# Tuning a minibinder against a SET domain methyltransferase

The target is a SET domain-containing protein-lysine N-methyltransferase from Opitutae.

Target sequence: MGSEWVRRGRSRIHGGGLYARKPIPKGTRVIEYVGERITKAEALRREQRRLAAGGSVYVFELNARYDIDGDVPWNLARLINHSCEGNCETDIIRGHIWIIASRDIAAGEELSYDYGFDYAEWRNHPCRCGSPKCVGYIVHQKHRWRVRKILKAERAASARAIRQKNAGASAASARRTRCASRP

Starting binder sequence: MKVYQLVRARTYRDSKGRELVRVNFSLLFVDENNEELLFIYEEFDLTEEEFEKFLEAAARLKKFLESQ

The predicted pose of the binder on its target:
Amino acid sequence: MGSEWVRRGRSRIHGGGLYARKPIPKGTRVIEYVGERITKAEALRREQRRLAAGGSVYVFELNARYDIDGDVPWNLARLINHSCEGNCETDIIRGHIWIIASRDIAAGEELSYDYGFDYAEWRNHPCRCGSPKCVGYIVHQKHRWRVRKILKAERAASARAIRQKNAGASAASARRTRCASRP
Amino acid sequence: MKVYQLVRARTYRDSKGRELVRVNFSLLFVDENNEELLFIYEEFDLTEEEFEKFLEAAARLKKFLESQ
Repeated sequence: MGSEWVRRGRSRIHGGGLYARKPIPKGTRVIEYVGERITKAEALRREQRRLAAGGSVYVFELNARYDIDGDVPWNLARLINHSCEGNCETDIIRGHIWIIASRDIAAGEELSYDYGFDYAEWRNHPCRCGSPKCVGYIVHQKHRWRVRKILKAERAASARAIRQKNAGASAASARRTRCASRP
Repeated sequence: MKVYQLVRARTYRDSKGRELVRVNFSLLFVDENNEELLFIYEEFDLTEEEFEKFLEAAARLKKFLESQ
């Protein structure tokens, strides 16, 4: 079931998306994220199988005991794409997952929110949203500094390894480090 | 046979007010047709220090599993 606030359309970001049908005031409960209530164990099992099959995952954390599997056609909220600087946020109110306008949203604007994926599996969730806050991965904003630190360390380690190989190559047949800028 | 590892984690406050990390850890074993052979699931609570050590160990296990 849809919402008076939204219409379905093709996304400018990825696949399908939801758009504001009319202006949405800040604080509006735009649409609920709905689906099957499942245990944490079943959520992990479904997530693993869907990722192994190259599919998408629509599991949303509900509380300490349960998640919502939103992979159902009547969950239109599953079409809302991620942005590190989205115009919506999420909140769980009396056991219901609401997508809430975090600012005034103009008619015709595409809806997005920060998916805020947990830090443990951050490498599984590449992000190309283009936001200045983006670290290249979908991860809760409180952990983006951790991801930046790891990536910086990895770049430094790679640069050292390239310099060591280039020093050995210079002794035999010199080539400058232009190879470091190529895949 | 392939083995897939997945870790989910979140902070919560226990009944004594301590901040802990609840970890959901799973291994999914599948055959060559991607049919499930075994699913292992564990849930446990860690301090933040223990969680950082756990993530290091889990990363090593994942790398090992992917090399098989």

All structures and binding effects here are predictions from computer models, not measurements.

## Step 1: N24Y

The starting binder is the first template. What happens when Asn24, on its second strand, becomes tyrosine?

Result: The modelled interaction gets stronger, and N24Y joins the template. Asparagine packs only against target Leu44. Tyrosine keeps that contact, adds Lys40 and hydrogen-bonds to the backbone of Ala64, so its longer reach probably helps. Elsewhere, binder Ala9 gains a backbone hydrogen bond with target Asp118, and binder Phe51 meets target Ala120.

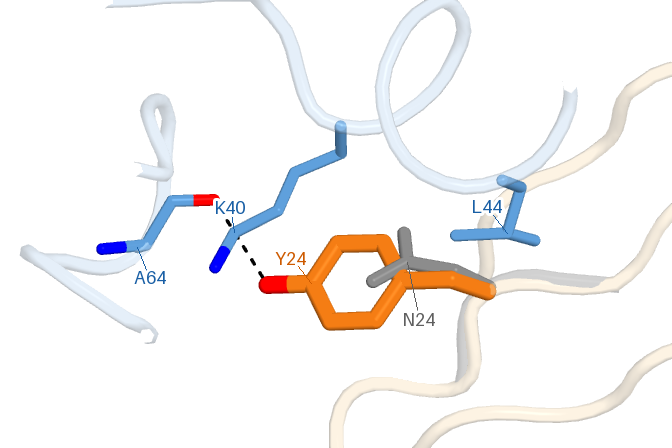
N24Y with target Lys40, Leu44 and Ala64, showing the old side chain in gray, the new in orange and target residues in blue. Only one of the repeated predictions is pictured each time, with dashes for its possible hydrogen bonds; the text counts only contacts that most of the models share.

## Step 2: L28D

How does aspartate fare in place of Leu28 on the same binder strand?

Result: The modelled interaction gets much weaker, so leucine stays. Leucine rests against target Gln48 and Arg49, whereas aspartate reaches only Gln48, and binder Tyr24 loses target Leu44. The short carboxylate forms no salt bridge with the nearby arginines and may be costly to shield from water.

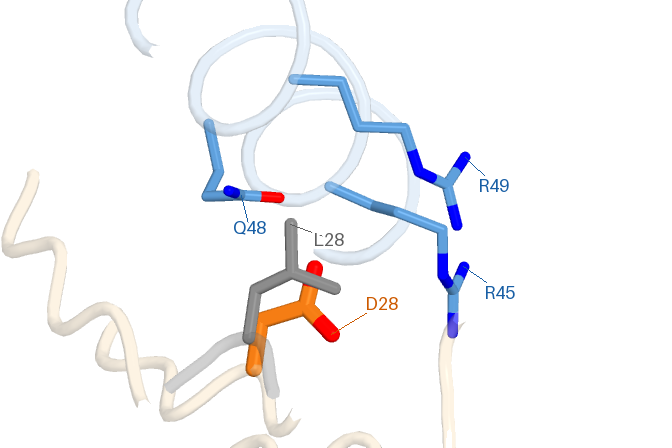
L28D beside target Arg45, Gln48 and Arg49.

## Step 3: L28Q

What about glutamine at binder position 28?

Result: The modelled interaction is essentially unchanged, and the template keeps leucine. Glutamine only grazes target Arg45 and Gln48, giving up leucine's packing on Gln48 and Arg49. That packing seems dispensable, which suggests that aspartate's charge or shortness is the real problem in step 2.

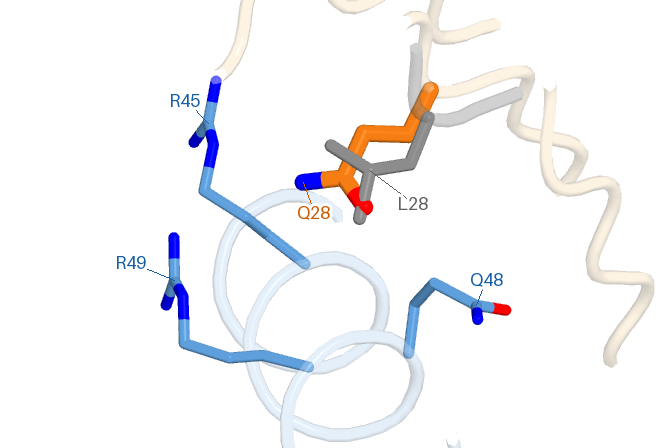
L28Q with target Arg45, Gln48 and Arg49.

## Step 4: E52Q

What follows when Glu52 in the binder's helix becomes glutamine?

Result: The modelled interaction weakens sharply, and the mutation is dropped. Glutamate forms a salt bridge with target Arg146, while the variant cannot be placed reliably on the target. Since glutamine is similar in shape but neutral, the charge probably matters.

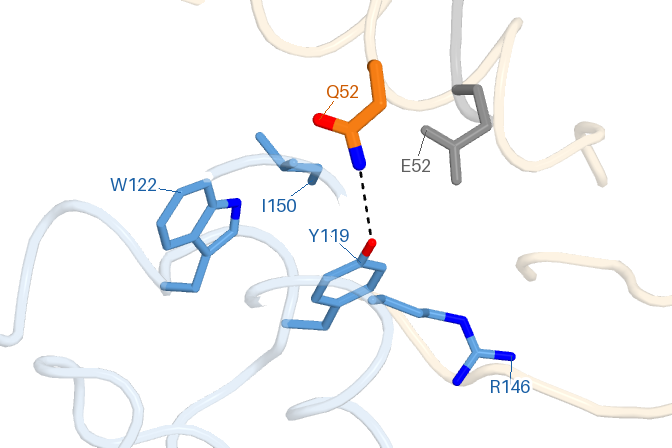
E52Q near target Tyr119, Trp122, Arg146 and Ile150.

## Step 5: S26I

How does the binder respond to isoleucine at Ser26 on its second strand?

Result: A far weaker modelled interaction leaves serine in place. Serine packs against target Leu44 and hydrogen-bonds to Gln48, but with isoleucine no dependable binding arrangement emerges. The branched side chain lacks a hydroxyl and may be too bulky this close to the target helix.

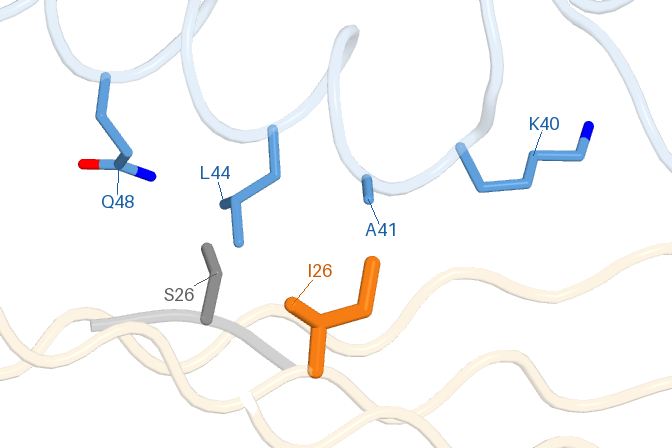
S26I alongside target Lys40, Ala41, Leu44 and Gln48.

## Step 6: L6V

What is the effect of shortening Leu6, on the binder's first strand, to valine?

Result: The modelled interaction gets weaker, so Leu6 remains. Leucine touches target Leu44, Glu47, Gln48 and Glu121, while valine retains only Leu44 and Gln48. Both are hydrophobic, so lost reach is the likely cause.

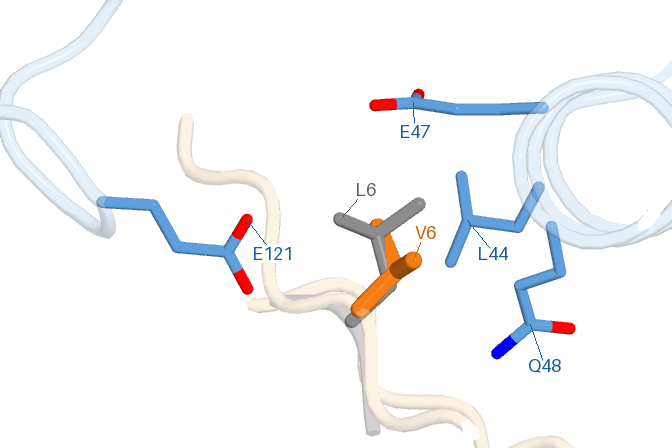
L6V with target Leu44, Glu47, Gln48 and Glu121.

## Step 7: R10Y

How does tyrosine compare with Arg10 on the binder's first strand?

Result: Tyrosine weakens the modelled interaction and is set aside. Arginine packs against target Glu61, Asn63 and Ala64 and forms a salt bridge with Glu61. The neutral ring still meets Glu61 and Ala64, but loses Asn63 and the charge pairing, both of which may contribute.

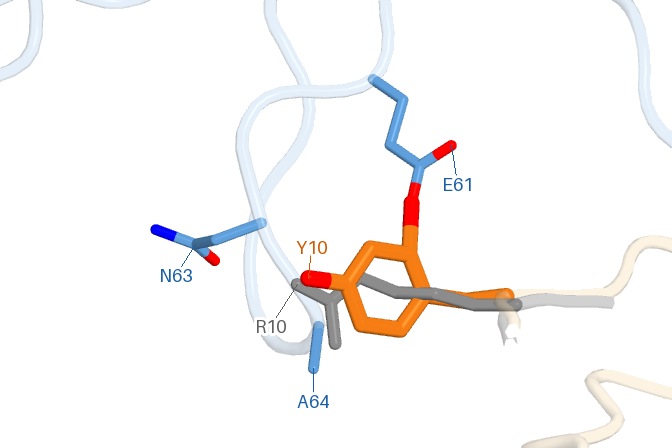
R10Y next to target Glu61, Asn63 and Ala64.

## Step 8: Y41Q

What happens if Tyr41 on the binder's third strand becomes glutamine?

Result: The modelled interaction becomes much weaker, and the template retains tyrosine. The ring covers target Lys40, Ala41 and Leu44. Glutamine gains a hydrogen bond to the Ala41 backbone but loses Lys40, and binder Ala9 and Tyr24 lose their hydrogen bonds to the target. Broad packing appears to be worth more here than the new polar contact.

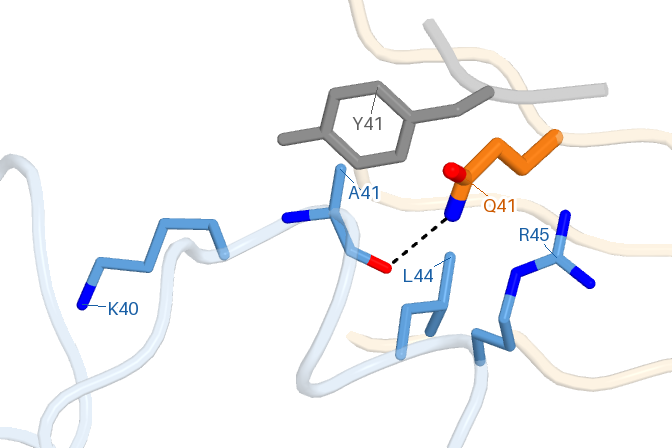
Y41Q against target Lys40, Ala41, Leu44 and Arg45.

## Step 9: R10K

What does lysine do in place of binder Arg10?

Result: The modelled interaction gets weaker, so arginine stays. Lysine preserves the salt bridge with target Glu61 but misses Asn63 and Ala64, and the hydrogen bonds from binder Ala9 and Tyr24 disappear. Together with step 7, this suggests that the site favors both arginine's charge and its long, flat-ended shape.

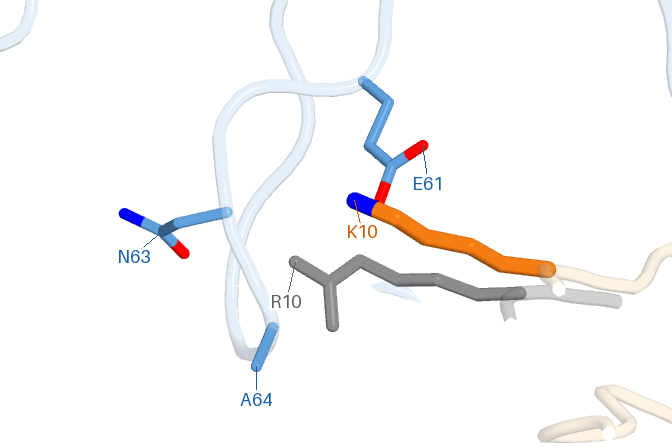
R10K with target Glu61, Asn63 and Ala64.

## Step 10: K62E

What comes of reversing the charge of Lys62 in the binder's helix?

Result: The reversal greatly weakens the modelled interaction and is discarded. In the template, lysine only brushes target Glu121 and Asn124, yet the variant's placement becomes uncertain. Repulsion from Glu121 is plausible, though such faint contacts do not establish the cause.

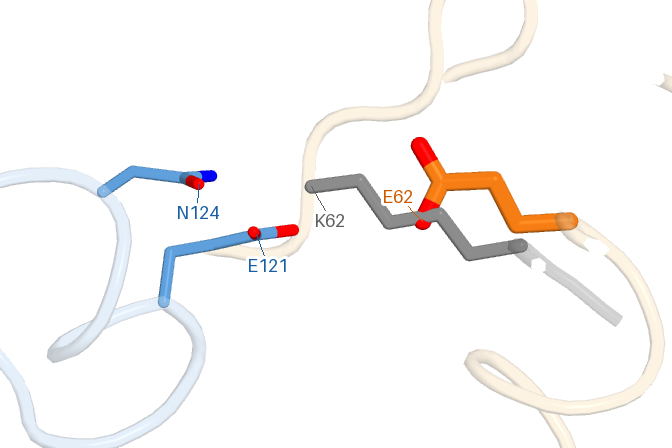
K62E overlaid on the earlier design's pose, with target Glu121 and Asn124.

## Step 11: T11H

How does histidine fare at Thr11 on the binder's first strand?

Result: Histidine strengthens the modelled interaction, and T11H enters the template. Threonine hardly reaches target Lys142, whereas histidine hydrogen-bonds to Asp118 and packs against Tyr119 and His143. Binder Glu48 and Phe51 also gain contact with target Tyr119, although binder Ala9 loses its hydrogen bond to Asp118. A polar ring seems to suit this mix of acidic and aromatic neighbors.

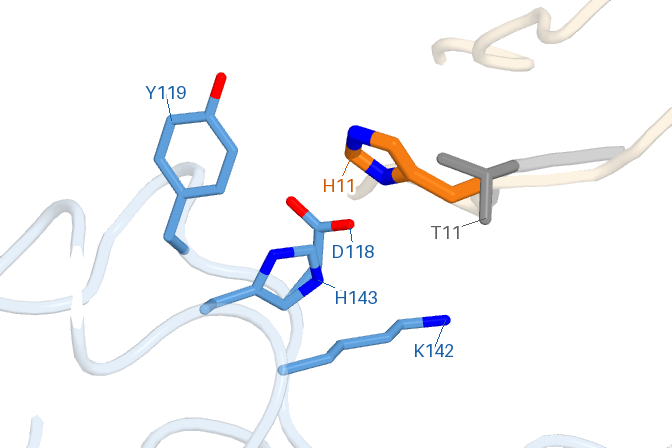
T11H among target Asp118, Tyr119, Lys142 and His143.

## Step 12: L28H

What happens with histidine in place of binder Leu28?

Result: The modelled interaction gets stronger, and L28H is carried forward. In this template, leucine packs only on target Gln48. Histidine packs on both Arg45 and Gln48 and hydrogen-bonds to Gln48, which trades its hydrogen bonds with binder Tyr4 and Ser26 for another with binder Asn34. The ring probably helps by combining packing with hydrogen bonding, which neither aspartate nor glutamine achieves here.

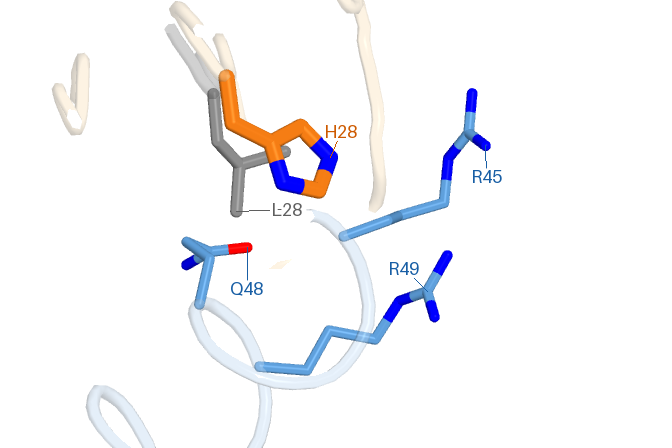
L28H beside target Arg45, Gln48 and Arg49.

## Step 13: Y4L

What follows when Tyr4 on the binder's first strand becomes leucine?

Result: The modelled interaction is much weaker, so tyrosine is kept. Its ring lies against target Gln48 and Ala52, while leucine makes no lasting contact. Binder His28 also loses target Arg45, and binder Asn34 loses its hydrogen bond to Gln48, suggesting that tyrosine steadies this whole edge.

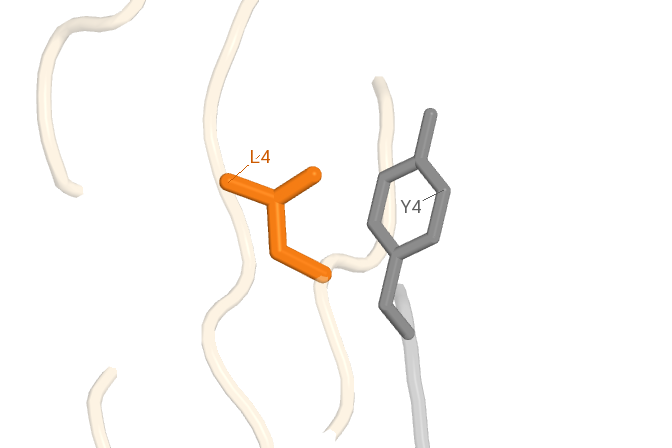
Y4L with the old binder overlaid on the new pose and no target residue near enough to draw.

## Step 14: R22E

What is the effect of replacing Arg22, on the binder's second strand, with glutamate?

Result: A much weaker modelled interaction keeps Arg22 in the template. Arginine only skims target Ala64, yet the variant finds no reliable position on the target. The contacts do not explain so large an effect.

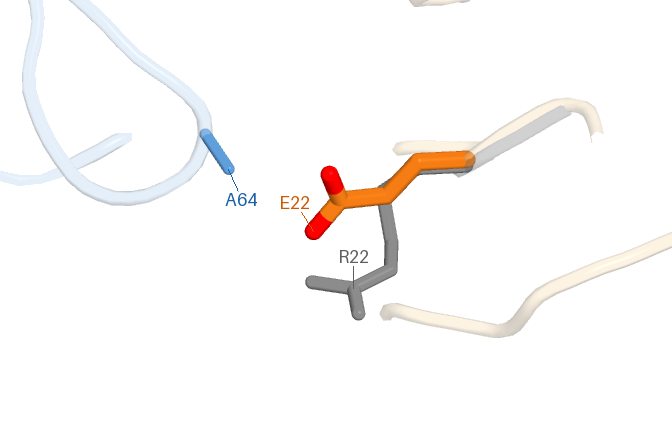
R22E overlaid on the earlier design's pose, with target Ala64.

## Step 15: E48I

How does isoleucine compare with Glu48 in the binder's helix?

Result: The modelled interaction gets far weaker, and the mutation is left out. Glutamate hydrogen-bonds to target Tyr119 and meets Arg146 through packing and a salt bridge. Isoleucine can form neither polar link, which probably explains why the variant cannot be positioned with confidence.

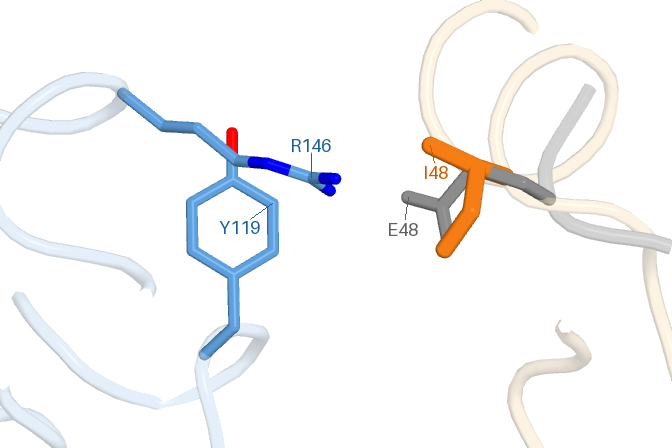
E48I with target Tyr119 and Arg146.

## The final design

The best design comes from step 12 and carries N24Y, T11H and L28H. Its interface is predicted with confidence, and its modelled interaction is much stronger than the starting binder's.

Final binder sequence: MKVYQLVRARHYRDSKGRELVRVYFSLHFVDENNEELLFIYEEFDLTEEEFEKFLEAAARLKKFLESQ

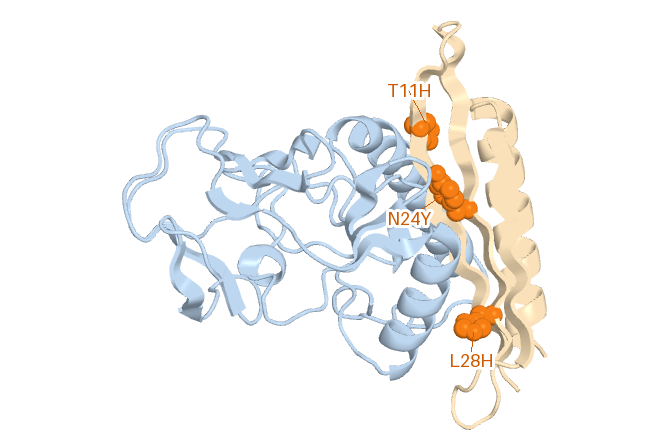
The whole final complex, with the target pale blue, the binder pale orange and side chains that differ from the start as orange spheres.

## What this target wants

Along the target helix from Lys40 to Ala52, the predictions favor broad packing from binder Tyr4, Leu6, Tyr24 and Tyr41, a small serine at position 26, and a hydrogen-bonding histidine at 28. Binder Tyr24 also reaches the backbone of target Ala64, while Arg10 supplies a long, positive partner for target Glu61.

Across the interface, they favor binder His11 against target Asp118, Tyr119 and His143, and negative charges at binder Glu48 and Glu52 facing target Arg146. Binder Phe51 and Leu55 pack on target Tyr119 and Ala120, and binder Arg8 and Glu36 add salt bridges, though alternatives at these positions are untested.

The predictions argue against shrinking the binder's packing residues at 4, 6 and 41, placing isoleucine at 26 or aspartate at 28, and removing the charges at 10, 48 or 52. Even lysine falls short of Arg10. They also disfavor glutamate at binder positions 22 and 62, despite how little the original side chains touch the target.